# Designing a minibinder against a clostridial DUF370 protein

The target is a DUF370 domain-containing protein from Clostridia.

Target sequence: MYLRVEENLVVNTRDIIGIFDMDNTTVSRLGRRFLADSQKNGLIINATNDLPKSFVITNRNGKTNVCISSVSSKILAKRGLR

Starting binder sequence: SDEALLKAMIKQKDYMKEAFAIIENPGGKNAKEKAKKVKKQLKSLKKEKQKEAKEEKDEDVKDLININIGFIDKYIKELN

This is the structural model for those sequences.
């Protein structure tokens, strides 16, 4: 089963660790540290040129990625709950 | 609370990464023992998230917690 994370990015739900809100994450030092470490370690996949609203953490073939999306976490959650 | 959700996010990443490693290599030397440990960790995390969802007043935030519980449940099932 697949979840559309961004117009040009569809992920297999088997590979999804979780779906998270960008604003809720960046309001805290712990969340900002997580995103900064993810970028430093080359884990960020930025699927959008628009304002980031959410991210999906994936694991595929032993590699974790943080996929940044302009789709709100509210919309992604509703897509995932279907 | 936001702090609790972020701590749970990091646990979710760490536990799920371990679960993926076990699922990809089920014949590994300690795979059965590792599977029991990470399954227990995932069940504990699920309970933590269920408590946060019950206390959460924002329906959109609650939906986000519940989708993440769904991902955790899927991996608990795959570790059986």
């Amino acid at each position: 089963m697949y979840l559309r994370v961004e117009e040009n990015l569809v992920v297999n739900t088997r590979d999804i660790i979780g779906i998270f809100d960008m604003d809720n994450t960046t309001v805290s030092r712990l969340g900002r540290r997580f995103l900064a470490d993810s970028q430093k370690n080359g884990l960020i996949i930025n699927a959008t040129n628009d304002l980031p609203k959410s991210f999906v953490i994936t694991n595929r073939n032993g590699k974790t990625n943080v996929c940044i999306s302009s789709v709100s976490s509210k919309i992604l959650a509703k897509r995932g709950l279907r | 609370s936001d702090e609790a959700l972020l701590k749970a996010m990091i646990k979710q990443k760490d536990y799920m990464k371990e679960a993926f490693a076990i699922i990809e290599n089920p014949g590994g030397k300690n795979a059965k023992e590792k599977a029991k440990k990470v399954k227990k960790q995932l069940k504990s995390l699920k309970k933590e998230k269920q408590k946060e969802a019950k206390e959460e007043k924002d329906e959109d935030v609650k939906d986000l917690i519940n989708i993440n519980i769904g991902f955790i449940d899927k991996y608990i099932k795959e570790l059986n």

All structures and binding effects described here come from computation, not from experiment.

## D63->I, I67->F and K74->S

These replacements lie in the binder's third helix. D63 grazes target A77, I67 rests on target A77, G80 and L81, and K74 touches target R14.

The candidate underperforms badly in silico, so the starting design remains the current lead. No reliable pose emerges, and the loss cannot be assigned to any one replacement.

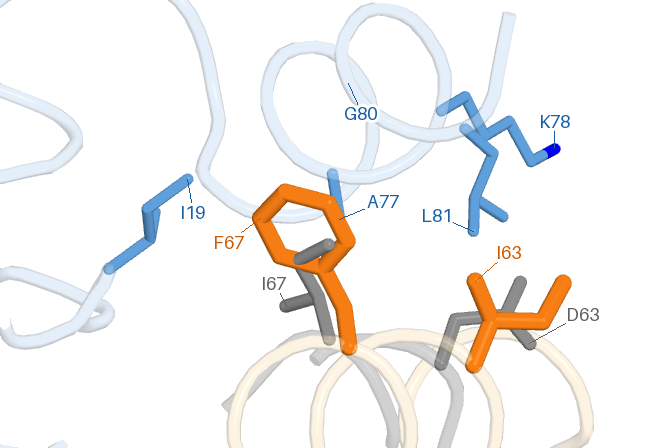
Binder I67->F and D63->I near target A77, G80 and L81, with old side chains gray, new ones orange and target residues blue. Each close-up shows one of several predicted models, with close polar atoms joined by dashes; some don't hold up in repeat predictions, and the text doesn't count them.

## L64->D

Binder L64, also in the third helix, packs against target I19, F20 and S73.

Aspartate is predicted to stabilize the complex, and this candidate becomes the current lead. D64 hydrogen-bonds to target N24, S73 and the backbone of D21, while binder D63 gains a salt bridge to target K74. These polar interactions probably outweigh both the lost hydrophobic packing and the nearby negative charge of target D21.

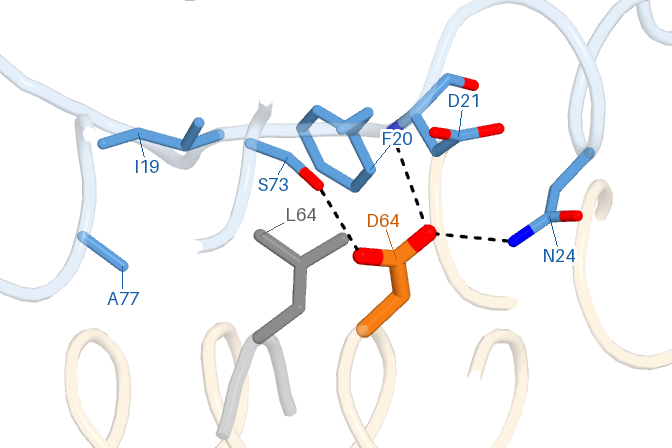
Binder L64->D with target I19, F20, D21, N24 and S73.

## N68->Q

One helical turn along, binder N68 hydrogen-bonds to the backbone of target I19 and touches target F20.

The longer amide is computed to be strongly unfavorable and is set aside. Q68 keeps both interactions, but binder D64 loses its hydrogen bonds to target N24 and S73. The extra length may shift the helix, although the contacts do not fully account for so large a loss.

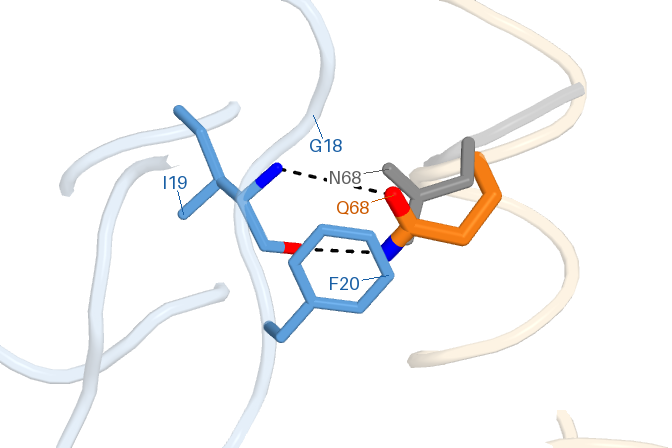
Binder N68->Q beside target G18, I19 and F20.

## M9->V, I10->W and Y75->W

In the binder's first helix, M9 packs against target F20, F34 and F55, while I10 has no consistent partner. In its third helix, Y75 hydrogen-bonds to the backbone of target T13, R14 and I16.

Together, the replacements are predicted to destabilize the complex severely, and none is kept. With no dependable pose, the cause is uncertain. Valine may be too short for the aromatic cluster, or either tryptophan too bulky.

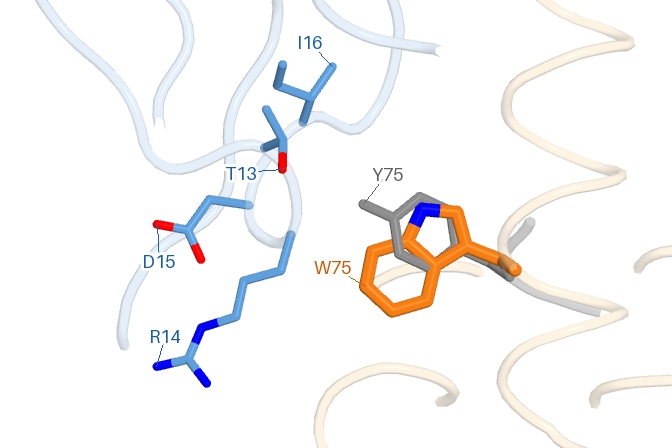
Binder Y75->W with target T13, R14, D15 and I16.

## M9->Y

Here only binder M9 changes, exchanging the flexible chain that contacts target F20, F34 and F55 for an aromatic ring.

In silico, the candidate falls far below the current lead and is dropped. Again there is no trustworthy pose. A rigid ring with a polar hydroxyl plausibly fits among the phenylalanines less easily than methionine does.

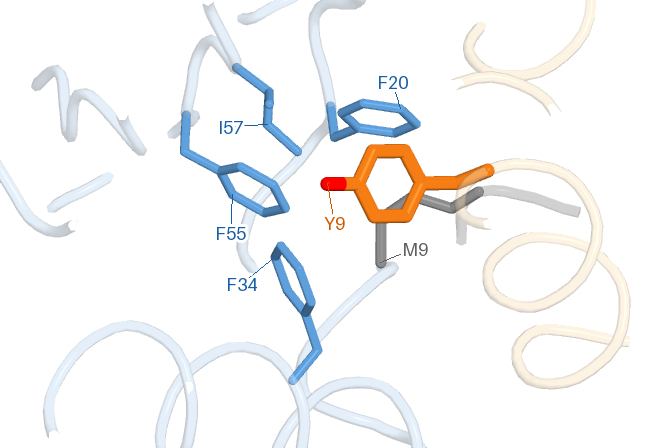
Binder M9->Y among target F20, F34, F55 and I57.

## Y75->R

Binder Y75 reaches from late in the third helix to the backbone of target T13, R14 and I16.

Arginine outperforms tyrosine in silico and enters the current lead alongside D64. R75 hydrogen-bonds to the same stretch of backbone and also packs against target R14. Its flexible chain and guanidinium group, rich in hydrogen-bond donors, probably suit exposed carbonyls better than a lone hydroxyl does.

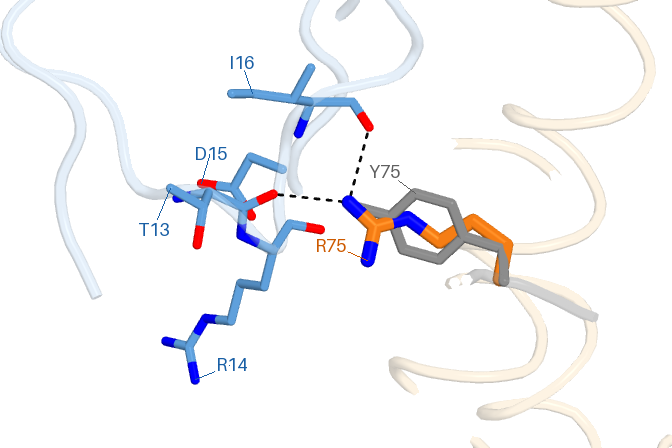
Binder Y75->R with target T13, R14, D15 and I16.

## N68->Q with R75 present

Binder N68, still bonded to the backbone of target I19 and touching target F20, is lengthened in the updated lead.

The replacement is predicted to destabilize the complex and is not adopted. Q68 preserves the local interactions, but in the first helix binder L6, I10 and K13 lose contact with target T25, L30 and F34, respectively. This suggests a change in how the whole binder sits.

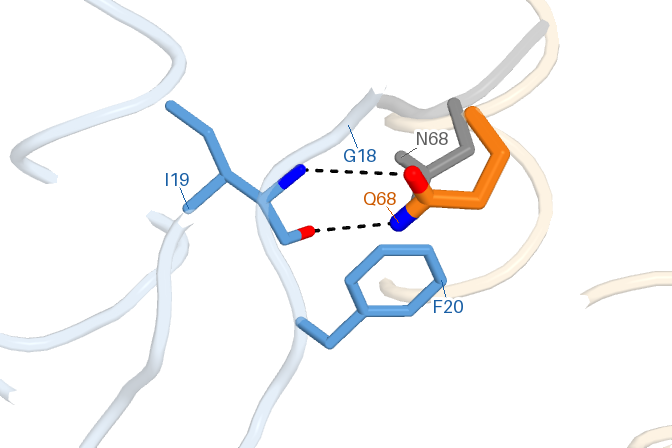
Binder N68->Q alongside target G18, I19 and F20.

## D63->E, D64->T and G70->Y

Along the binder's third helix, D63 forms a salt bridge with target K74, D64 hydrogen-bonds to target N24 and S73, and G70 lies just within reach of target L81.

The combination is computed to be roughly neutral, leaving the current lead in place. E63 touches target K78 instead, T64 retains the bond to target S73, and Y70 packs against target L81, which binder F71 no longer contacts. Gains and losses may cancel, and threonine may supply some of the polarity that aspartate offers.

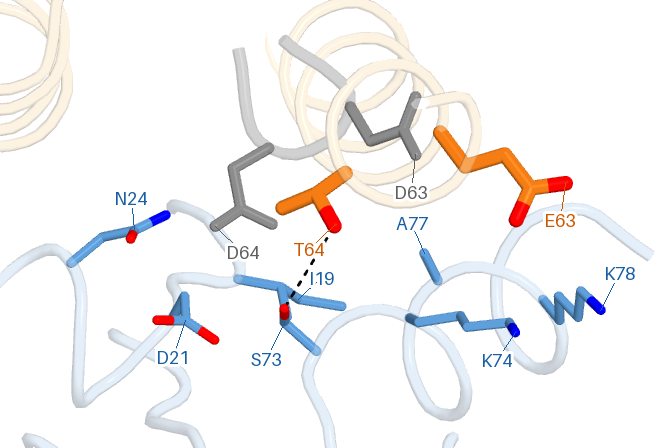
Binder D64->T and D63->E near target D21, N24, S73, K74 and K78.

## M9->Y with R75 present

Tyrosine again replaces binder M9, whose partners remain target F20, F34 and F55.

The result is computed to be highly unfavorable, so methionine stays. Y9 touches target F20 and F34 but misses F55, and binder L6 and I10 lose contacts with target T25, G31 and L30. The ring seems unable to settle into the cluster without displacing the first helix.

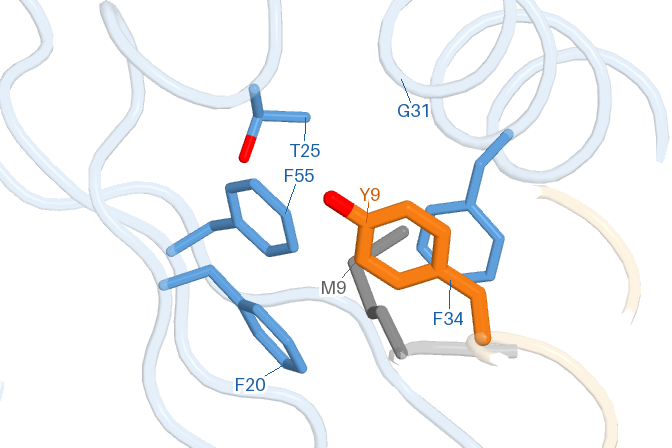
Binder M9->Y with target F20, T25, G31, F34 and F55.

## K17->I, K49->L and N68->Q

Binder K17, in the first helix, skims target N59, G62 and T64. Binder K49, in the second, has no regular target contact, and binder N68 engages target F20 and the backbone of I19.

This set is predicted to stabilize the complex, and all three replacements pass into the current lead. Binder I17 packs against target N59, L49 remains away from the interface, and Q68 keeps the asparagine's interactions. Binder D2, E3 and M9 also gain contacts with target S28, L30 and I57, respectively.

Because N68->Q alone underperforms in silico in the same background, the benefit probably comes from one or both lysine replacements, or from their interplay with glutamine.

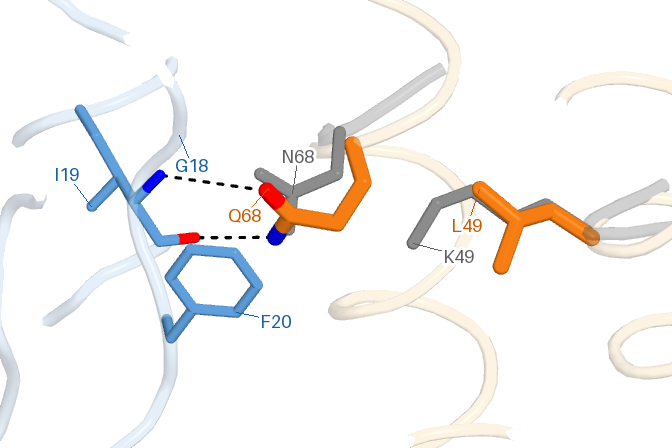
Binder N68->Q and K49->L, with target G18, I19 and F20.

## F20->D

The binder's own F20, in the first helix, covers target D15, I16, I17 and N59.

The aspartate candidate underperforms in silico and is discarded. Binder D20 only brushes target N59. The likely cost is the loss of a broad nonpolar surface, perhaps compounded by placing a negative charge near target D15.

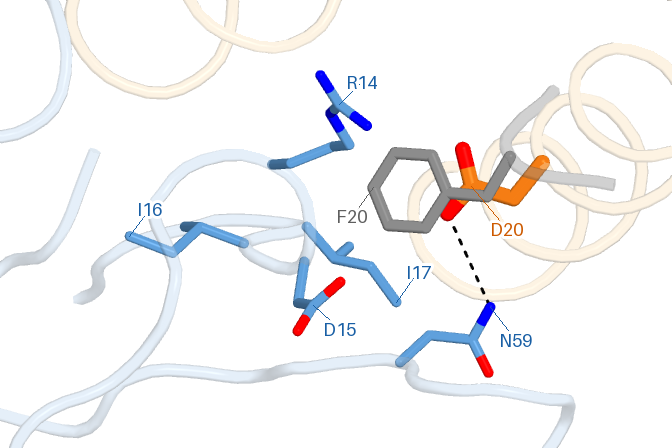
Binder F20->D with target R14, D15, I16, I17 and N59.

## D60->E

Binder D60, early in the third helix, forms a salt bridge with target K74 and hydrogen-bonds through its backbone to target N24.

Predicted stability is essentially unchanged, and the current lead retains aspartate. E60 makes the same interactions, probably because the flexible target lysine can meet a carboxylate at either length.

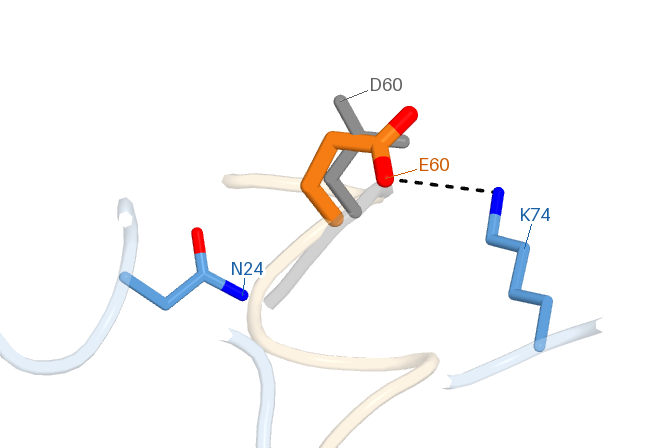
Binder D60->E with target N24 and K74.

## Q68->L

Binder Q68 touches target F20 and directs its amide toward the backbone of target I19.

Leucine is predicted to destabilize the complex greatly and is rejected. L68 still touches target F20 but cannot make the hydrogen bond, and binder M9 loses target F34, F55 and I57. The exposed backbone of this target strand appears to need a polar partner, which both asparagine and glutamine provide.

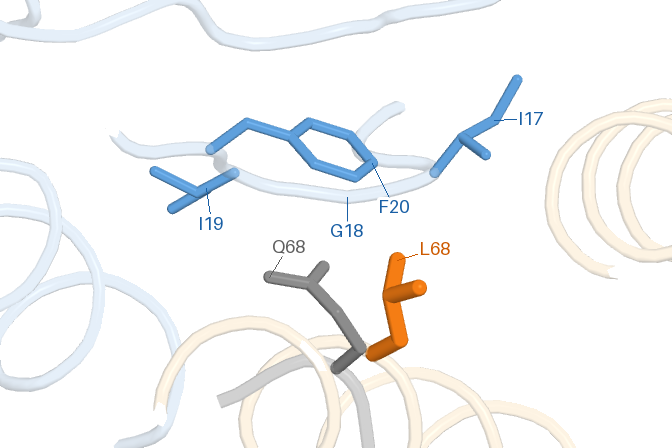
Binder Q68->L beside target I17, G18, I19 and F20.

## L6->K

Near the start of the first helix, binder L6 lies against target L30 and G31.

Computation finds lysine unfavorable, so leucine is retained. K6 keeps these contacts and adds target T25, but binder M9 loses target F55 and I57, and binder D2 loses target S28. A charged tip may be poorly suited to this largely nonpolar patch.

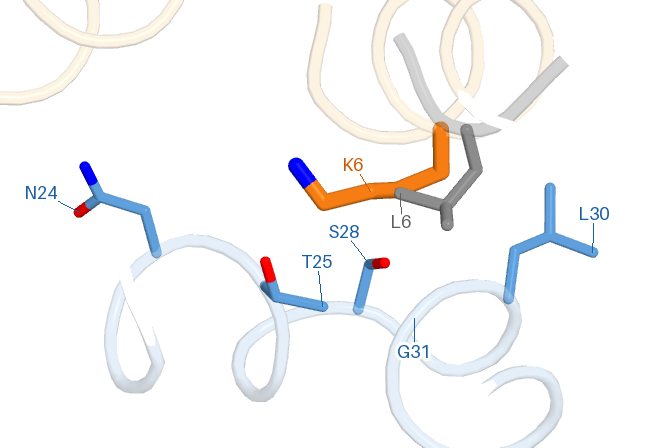
Binder L6->K with target T25, S28, L30 and G31.

## E3->N

Binder E3, a turn earlier in the first helix, rests against target L30.

The candidate performs about as well as the current lead in silico and does not displace it. N3 scarcely reaches target L30, and binder M9 loses target I57. Neither contact appears essential on its own.

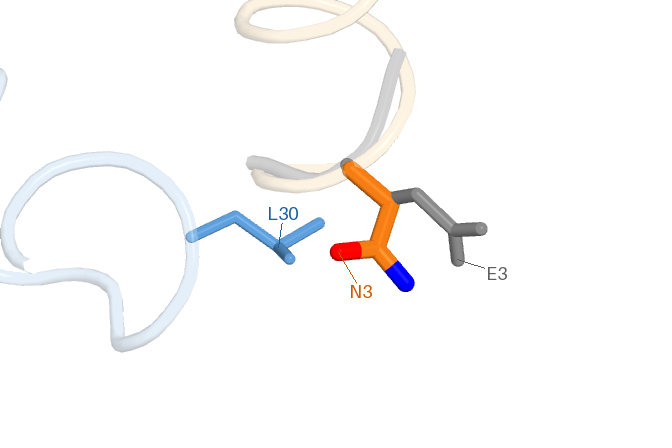
Binder E3->N next to target L30.

## Q12->M, F20->T and I67->M

In the binder's first helix, Q12 hydrogen-bonds to the backbone of target I17, and F20 covers target D15, I16, I17 and N59. In its third, I67 packs against target S73, K74 and A77.

The combined change is computed to be very unfavorable and is not carried forward. Binder M12 loses the hydrogen bond, T20 trades broad packing for a bond to the backbone of target R14, and M67 keeps the isoleucine's partners. The first two replacements are the likelier causes, but their effects are not separated.

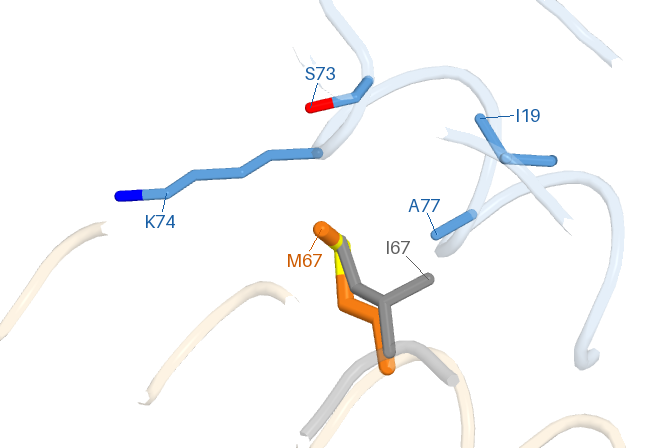
Binder I67->M with target I19, S73, K74 and A77.

## F71->M

Binder F71, in the third helix, packs against target I16, G18, I19 and L81.

Methionine underperforms by a wide margin in silico, and phenylalanine stays. M71 keeps the other partners but loses target G18, while binder M9 loses target F55. Glycine has no side chain, so it probably leaves a space that a flat ring fills better than a slender chain.

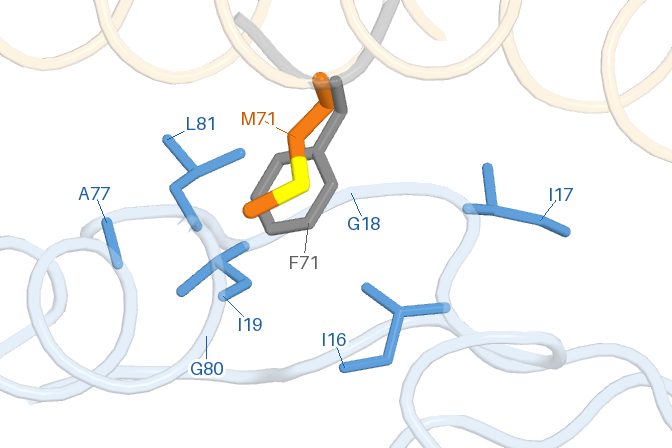
Binder F71->M with target I16, G18, I19 and L81.

## L6->F

Binder L6, against target L30 and G31, is exchanged for a larger hydrophobic residue.

The effect is computed to be about neutral, so the current lead stands. F6 packs against target L30 and F34, while binder M9 loses target F55 and I57. Lysine at position 6 causes those same losses, which suggests that nonpolar character helps offset them here.

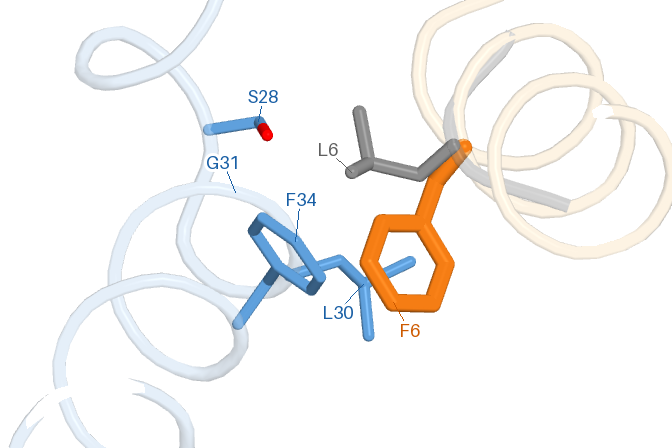
Binder L6->F with target S28, L30, G31 and F34.

## The final design

The best design carries K17->I, K49->L, L64->D, N68->Q and Y75->R. It far outperforms the starting design in silico, and its interface is predicted with confidence.

Final binder sequence: SDEALLKAMIKQKDYMIEAFAIIENPGGKNAKEKAKKVKKQLKSLKKELQKEAKEEKDEDVKDDINIQIGFIDKRIKELN

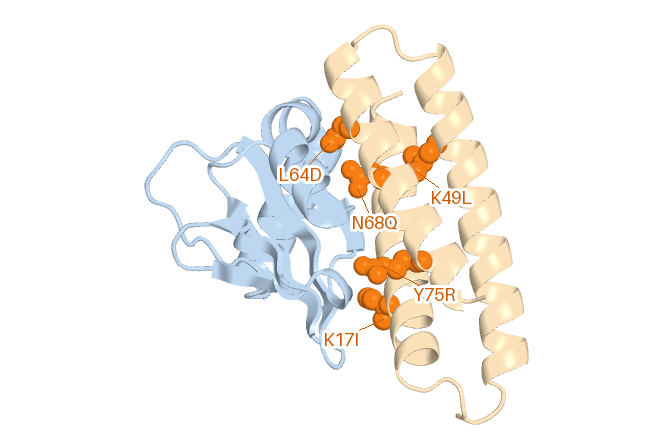
The final complex, with the target pale blue, the binder pale orange and side chains that differ from the start as orange spheres.

## What this target wants from a binder

The predictions favor two helices that combine nonpolar packing with hydrogen bonds to the target's backbone. In the binder's first helix, they favor flexible M9 against target F20, F34, F55 and I57, a hydrophobic residue at position 6 against target L30, and aromatic F20 over target D15, I16, I17 and N59. Binder Q12 bonds to the backbone of target I17, though its contribution is not isolated.

In the binder's third helix, they favor aromatic F71 over target G18, an amide at position 68 for the backbone of target I19, and R75 for the backbone around target T13 and I16. Aspartate is preferred to leucine at binder position 64, where it finally bonds to the backbone of target D21. Either acidic residue at binder position 60 can pair with target K74.

The models disfavor lysine at binder position 6, tyrosine at 9, aspartate at 20, leucine at 68 and methionine at 71. They support glutamine at 68 only in combination with binder I17 and L49, so that replacement should be judged together with the rest of the sequence.